Client: My target is a bacterial HTH cro/C1-type domain-containing protein: MPKPRTQTGEKNLVSKHLIELRRKNNYSQRDLAYRLQLAGYDMDKNVITRIETNKRYVTDLELKALKEIFHVSYDYLIDGMEDSEETS

My starting nanobody is: ELQLVESGGGLVQAGGSLTVSCAASGRTSGILAMAWSRQAPGKERELVAGINSYGRPFYADTVKGRFTISRDNAKNTLYLQMNSLKPEDTAMYYCAALQRDPYDPKILKAYWGQGTQVTVSG

The predicted pose of the binder on its target:
């Protein structure tokens, strides 16, 4: 059975939003991986790279880790919807 | 202004035990996780053990079963009990902490102490 993909063949919906969040925080992929690992999440630089290049699926546990690290909504991570209570 | 100060390093024979400590001071609120890393000469710094915001410890495979991390929240002190030490454990041991920025909760800052040397003679 084929595994789910977007219409353009991508493995996840998080890739672009993760790149945006990481860059806004001035994290390299290594910096982000280090912070995730310090917090106890088994996500190294290779995992981050593969998520961002759409070479990897993202689990719900990984989504939860990213939400906690960046303090953003799941709606932002998945769909790119900005937090409705935040204005800038 | 979060400050981390390690202590307890020293020289120990292979098979021996040692406890290193890390005292956190200054602005200590918002700490999500604390961990021990180590760096041997000519090698990259590597995570050894940590304790997350839920209090669950984690360990690198190379130390699992030999090292025990614990935290005393009342003293803001992180401990690493190292048993069955090997010459390969020789390194500078650094305490690290992740703290959520008090002004922008979307930012996590990482802090390190100065390190404490652990030398295991074989």
């Amino acid at each position: 059975m084929p595994k789910p993909r977007t219409q353009t063949g991508e493995k996840n919906l998080v890739s672009k939003h993760l790149i945006e969040l990481r860059r806004k925080n001035n994290y390299s992929q290594r910096d982000l991986a280090y912070r995730l690992q310090l917090a106890g999440y088994d996500m190294d630089k290779n995992v981050i790279t593969r998520i961002e290049t759409n070479k990897r699926y993202v689990t719900d546990l990984e989504l939860k880790a990213l939400k906690e690290i960046f303090h953003v909504s799941y709606d932002y991570l998945i769909d790119g919807m900005e937090d409705s209570e935040e204005t800038s | 202004e979060l400050q981390l100060v390690e202590s307890g390093g020293g020289l120990v024979q292979a098979g021996g035990s040692l406890t290193v400590s890390c005292a956190a001071s200054g602005r200590t609120s918002g700490i999500l996780a604390m961990a021990w890393s180590r760096q041997a000469p000519g090698k990259e710094r590597e995570l050894v053990a940590g304790i997350n915001s839920y209090g669950r410890p984690f360990y690198a495979d190379t130390v699992k079963g030999r090292f025990t991390i614990s935290r005393d929240n009342a003293k803001n002190t992180l401990y690493l009990q190292m048993n069955s030490l090997k010459p390969e454990d020789t390194a500078m041991y650094y305490c690290a902490a992740l703290q959520r920025d008090p002004y922008d909760p979307k930012i996590l800052k990482a802090y390190w102490g100065q390190g404490t040397q652990v030398t295991v003679s074989g």

How does it sit?

Consultant: Every structure and effect on binding here is a computed prediction, not a measurement. Numbering runs sequentially along each chain, without an antibody scheme.

The binder's framework Leu47, CDR2 Phe58 and CDR3 Leu98 gather around Leu38 on a target helix, while framework Trp112 rests against target Tyr34. Further along CDR3, Arg100, Pro105 and Leu108 meet the target stretch from Glu68 to His71, and Lys106 reaches target Glu86.

Client: Binder Leu108 lies against target Ile69, its backbone hydrogen-bonded to target Tyr27. What's the effect of L108D on binding?

Consultant: Negative, and strongly so in the prediction. The variant has no reliable placement on the target. Aspartate probably puts a charge where Ile69 offers a nonpolar surface. The start remains the incumbent, our best design so far.

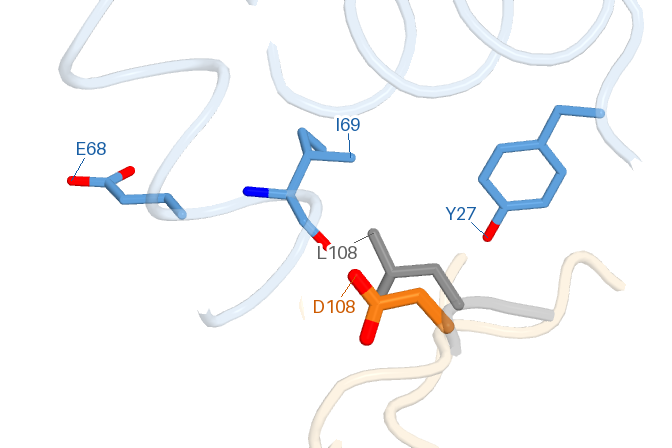
L108D is overlaid on the earlier pose near target Tyr27, Glu68 and Ile69, with the old side chain gray, the new one orange and target residues blue. Throughout, dashed lines are the polar contacts of just the one model drawn; the description keeps to bonds found in a majority of the models.

Client: Binder Lys106 forms a salt bridge with target Glu86. What would you expect from K106S?

Consultant: Expect stronger binding, probably. Ser106 gives up that bridge but hydrogen-bonds to target Lys24 and, through its backbone, to target Asn25. A small polar residue may let the loop settle against this helix. K106S is carried forward.

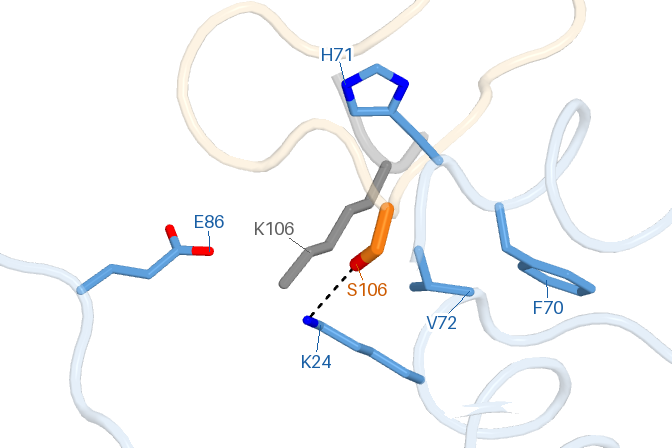
K106S is shown with target Lys24, Phe70, His71, Val72 and Glu86.

Client: Binder Leu108 still touches target Ile69, and its backbone now bonds to target Asn25 and Tyr27. Tell me if L108Y compromises binding.

Consultant: Yes, predicted binding is badly compromised, and no dependable complex emerges. The aromatic ring may be too bulky for the space leucine fills. We keep the incumbent.

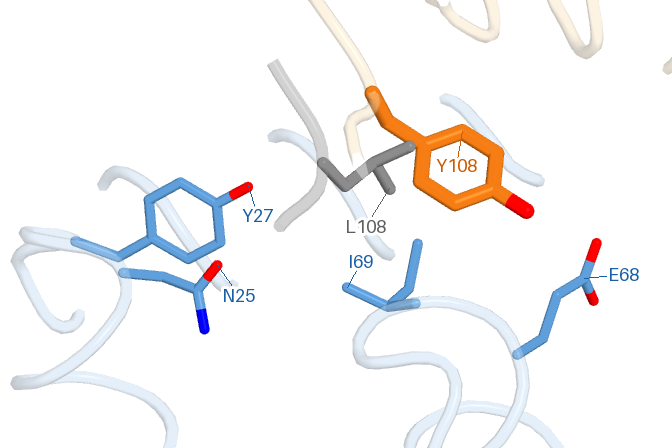
L108Y is shown with target Asn25, Tyr27, Glu68 and Ile69.

Client: With those same leucine contacts and Ser106 in place, would L108D strengthen the binder's grip?

Consultant: No, it greatly weakens the predicted grip, leaving the binding mode uncertain. Ser106 apparently cannot offset the cost of stripping water from a carboxylate beside target Ile69.

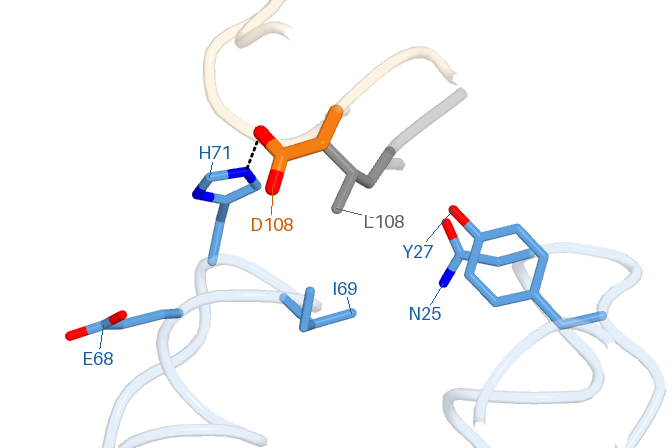
L108D appears beside target Asn25, Tyr27, Glu68, Ile69 and His71.

Client: What happens if we go with L108K, replacing that leucine against target Ile69 with lysine?

Consultant: Modelled binding gets much weaker, again without a trustworthy pose. Although target Glu68 is nearby, a positive charge fares badly too, which suggests this spot prefers an uncharged residue.

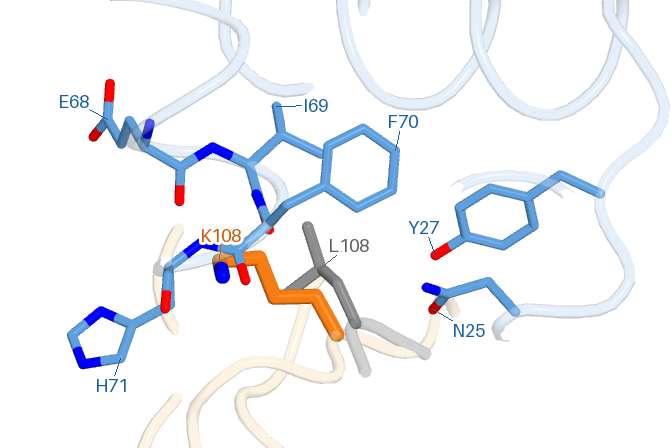
L108K is overlaid on the earlier pose near target Asn25, Tyr27, Glu68, Ile69, Phe70 and His71.

Client: In the incumbent, binder Asp104 makes a salt bridge with target Lys24. Does D104S reduce binding?

Consultant: No, predicted binding holds. Ser104 finds no lasting partner. Binder Ser106 loses its bond to target Lys24, and the backbone bonds from binder Ser106 and Leu108 to target Asn25 give way to a Ser106 side-chain bond. The salt bridge seems dispensable, but with no gain, the incumbent stays.

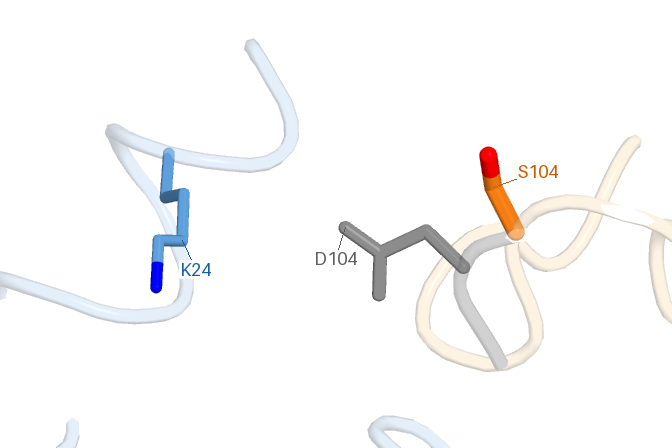
D104S is shown with target Lys24.

Client: Binder Ala110 only grazes target Arg35. What's the effect of A110V?

Consultant: Positive, by prediction. Val110 nestles against target Tyr34, Arg35 and Leu38, so its branched side chain probably fills space that alanine leaves open. That appears to outweigh binder Leu47 and Ala96 easing away from target Leu38, and binder Asp104 losing its salt bridge. A110V joins the incumbent.

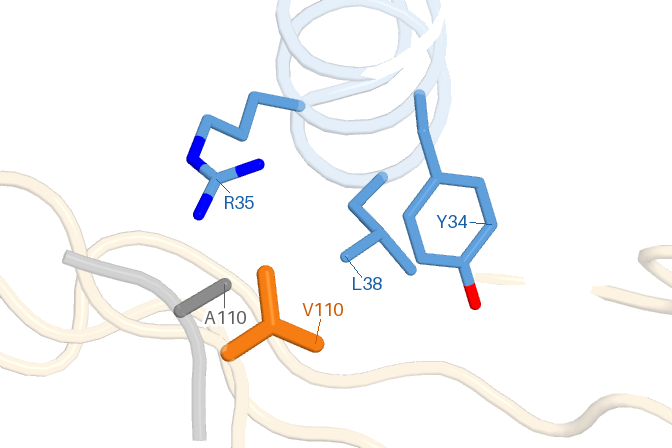
A110V appears beside target Tyr34, Arg35 and Leu38.

Client: Binder Leu108 now has backbone bonds to target Tyr27 and Arg35, and still meets Ile69. What would you expect from L108Y at this step?

Consultant: Expect much weaker binding, likely. The variant cannot be placed with confidence. The added packing from binder Val110 does not seem to make the larger ring any easier to accommodate.

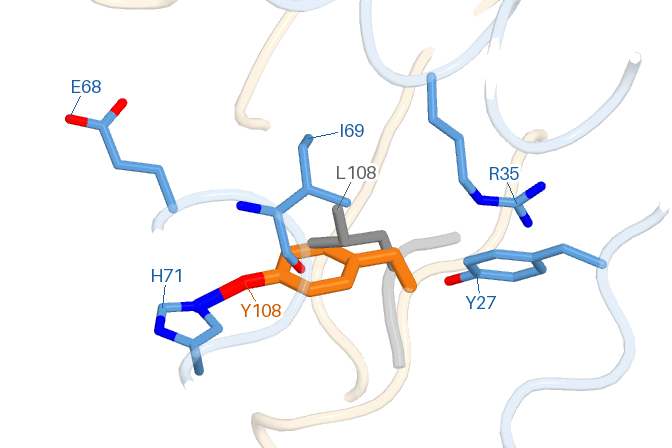
L108Y is shown with target Tyr27, Arg35, Glu68, Ile69 and His71.

Client: Binder Ala96 makes only glancing contact with target Tyr34 and Leu38. Tell me if A96I compromises binding.

Consultant: It doesn't; it is predicted to strengthen it. Ile96 presses against target Leu38, and binder Leu47 regains its contact there, though binder Val110 slips off target Tyr34. The larger aliphatic side chain plausibly shields Leu38 more fully from water. A96I is carried forward.

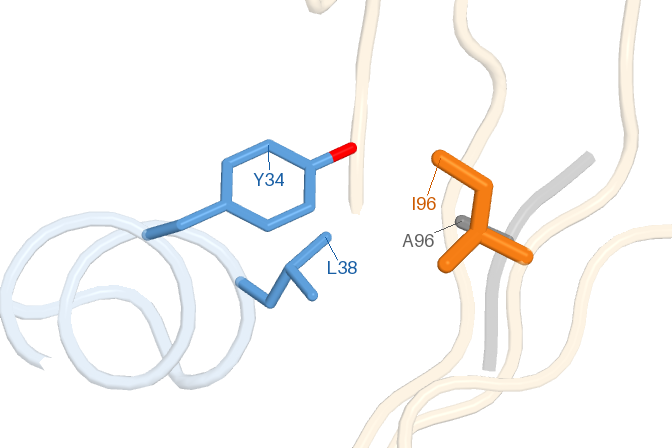
A96I appears beside target Tyr34 and Leu38.

Client: Binder Leu98 lies across target Arg35, Leu38 and Ala39. Would L98R strengthen the grip?

Consultant: No, the computed grip is far weaker, with no credible bound arrangement. Arginine brings a long, charged side chain to a largely nonpolar patch, and target Arg35 may repel it as well.

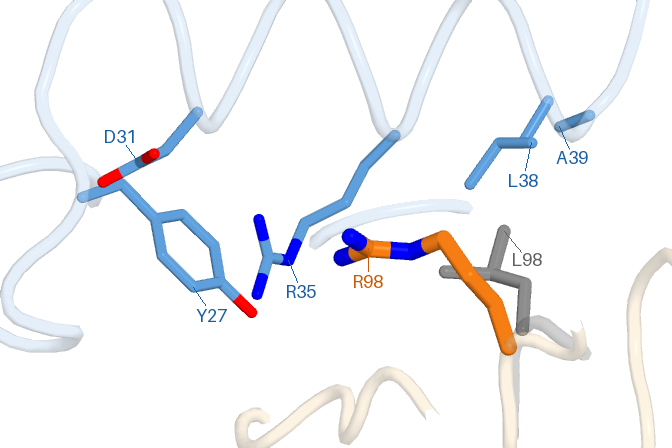
L98R is overlaid on the earlier pose near target Tyr27, Asp31, Arg35, Leu38 and Ala39.

Client: Binder Arg100 hydrogen-bonds to the backbone of target Glu68 and Ile69 and leans on His71. What happens if we go with R100H?

Consultant: Predicted binding gets weaker. His100 touches and hydrogen-bonds to target His71, but the bonds to the backbone disappear. Elsewhere, binder Phe58 gains target Gln37 and binder Asp104 recovers its salt bridge, while binder Trp112 loses target Tyr34. Histidine probably lacks arginine's reach to the carbonyls at the helix end, so Arg100 stays.

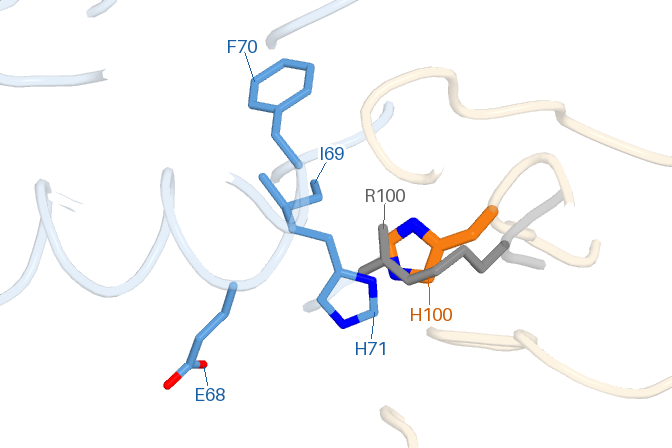
R100H is shown with target Glu68, Ile69, Phe70 and His71.

Client: Binder Ile107 just brushes target Asn25 and Tyr27. Does I107H reduce binding?

Consultant: No, it increases predicted binding. His107 sits against both residues and hydrogen-bonds to each, adding a backbone bond to Asn25. Binder Asp104 and Ser106 reconnect with target Lys24, and Ser106 again uses its backbone for Asn25. A polar ring likely suits these amide and hydroxyl groups, to which isoleucine's side chain cannot hydrogen-bond. I107H enters the incumbent.

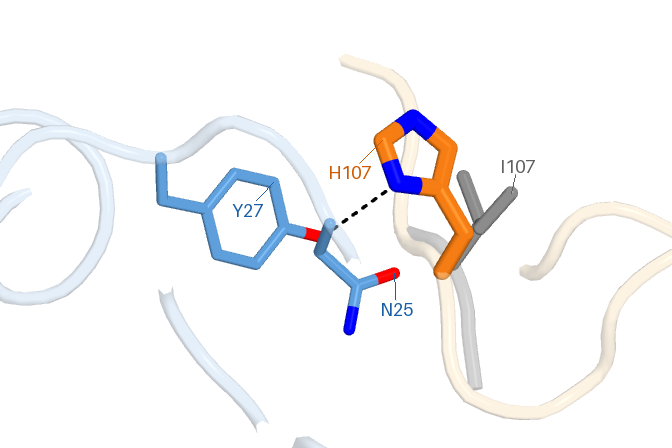
I107H appears beside target Asn25 and Tyr27.

Client: Binder Leu108 retains its contact with target Ile69 and its backbone bonds to Tyr27 and Arg35. What's the effect of L108T?

Consultant: Neutral, as modelled. Thr108 keeps the backbone bonds and trades the Ile69 contact for side-chain hydrogen bonds to target Tyr27 and Arg35. Being compact and uncharged, it may fit while repaying the lost packing with polar bonds. The incumbent keeps leucine.

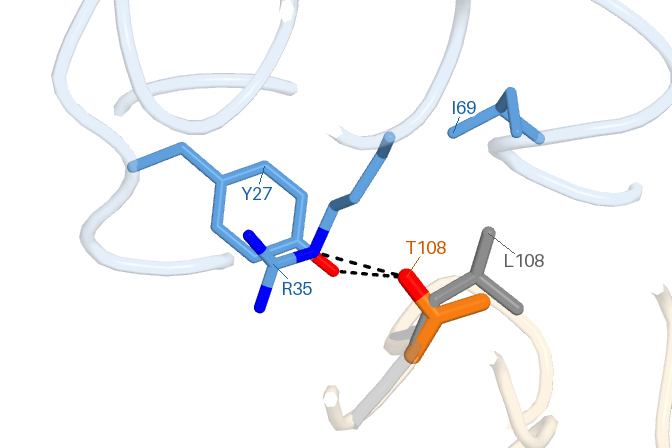
L108T is shown with target Tyr27, Arg35 and Ile69.

Client: From those same leucine contacts, what would you expect of L108Y now that the binder has Ile96 and His107?

Consultant: Expect far weaker binding, probably. Here Tyr108 does keep the backbone bonds and the contact with target Ile69. However, binder Arg100 loses its bonds to the target backbone at Glu68 and Ile69, and binder Asp104 loses its salt bridge. The ring seems to fit only at its neighbours' expense.

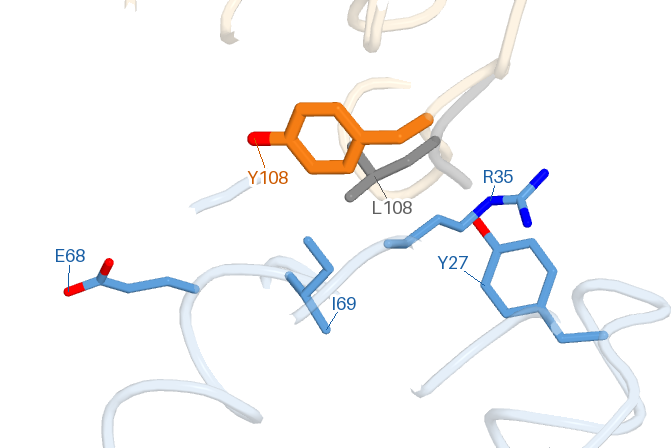
L108Y appears beside target Tyr27, Arg35, Glu68 and Ile69.

Client: Binder Leu98 still covers target Arg35, Leu38 and Ala39. Tell me if L98E compromises binding.

Consultant: Yes, severely, according to the prediction, and no convincing pose remains. Glutamate could in principle pair with Arg35, yet both charges fare poorly here. I infer that leucine's nonpolar surface is what matters.

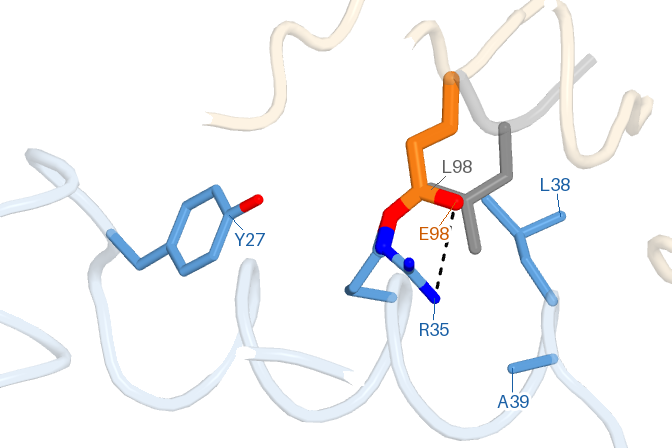
L98E is shown with target Tyr27, Arg35, Leu38 and Ala39.

Client: In the binder's CDR1, Leu32 scarcely reaches target Glu68. Does L32I reduce binding?

Consultant: No, computed binding holds. Ile32 has no persistent target contact, and binder Leu98 loses touch with target Ala39. A conservative swap at the rim probably matters little, and the incumbent is unchanged.

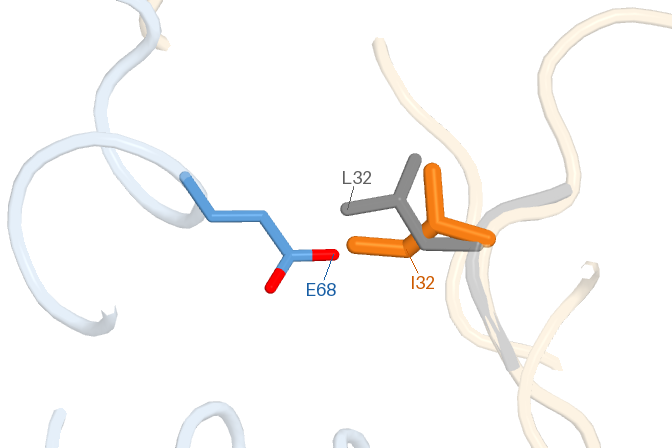
L32I appears beside target Glu68.

Client: Binder Ser106 hydrogen-bonds to target Lys24 and, by its backbone, to Asn25. What's the effect of S106L?

Consultant: Negative, with a large predicted loss. Leu106 drops those bonds and rests on target His71 instead. Binder Pro105 loses His71, binder Asp104 its salt bridge, and binder Leu98 its contact with target Ala39. A bigger, greasy residue may pull the loop out of position, so serine stays.

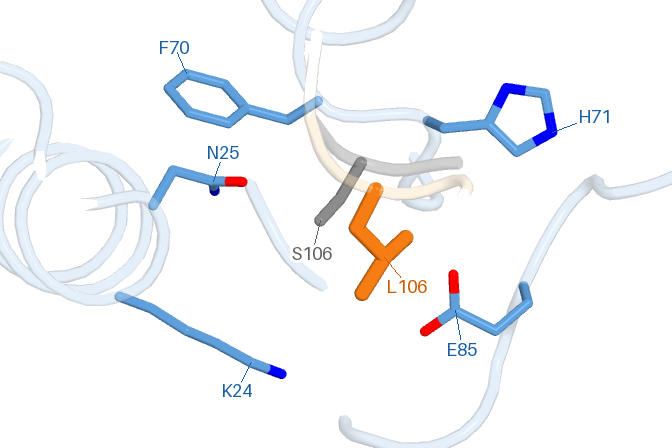
S106L is shown with target Lys24, Asn25, Phe70, His71 and Glu85.

Client: Binder Arg100 still holds the backbone of target Glu68 and Ile69 and touches His71. What would you expect from R100H with His107 present?

Consultant: Expect weaker binding, likely. His100 only skims those residues. Binder Leu32 gains contact with target Glu68, but binder His107 loses its bond to target Tyr27 and binder Leu98 leaves target Ala39. Again, histidine seems too short to do arginine's job.

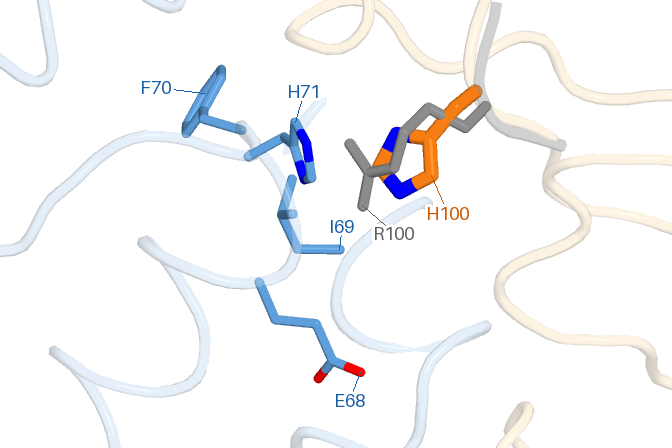
R100H appears beside target Glu68, Ile69, Phe70 and His71.

Client: Which design comes out best overall?

Consultant: The one carrying K106S+A110V+A96I+I107H, with a confidently modelled interface and far better predicted binding than the start: ELQLVESGGGLVQAGGSLTVSCAASGRTSGILAMAWSRQAPGKERELVAGINSYGRPFYADTVKGRFTISRDNAKNTLYLQMNSLKPEDTAMYYCIALQRDPYDPSHLKVYWGQGTQVTVSG

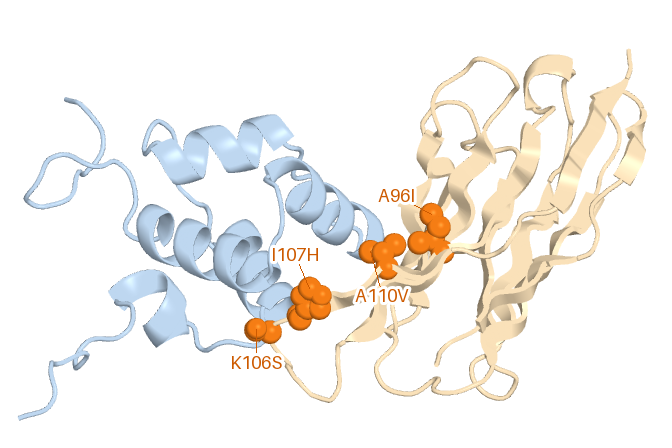
The whole final complex shows the target in pale blue and the binder in pale orange, with side chains that differ from the start as orange spheres.

Client: So what does this target want from a binder?

Consultant: The predictions favor nonpolar cover for the target helix around Leu38, supplied by binder Ile96, Leu98 and Val110. Binder Leu47, Phe58 and Trp112 flank them, though no step varies those. Near target Lys24, Asn25 and Tyr27, they favor hydrogen-bonding partners: a small serine at binder position 106 and a polar histidine ring at 107. At binder position 100 they prefer arginine, which reaches the target backbone at Glu68 and Ile69. Position 108 suits a modestly sized, uncharged residue, either leucine or threonine, while 32 and 104 tolerate the swaps tried.

For predicted binding, avoid charge at binder positions 98 and 108, tyrosine at 108, leucine at 106 and histidine at 100.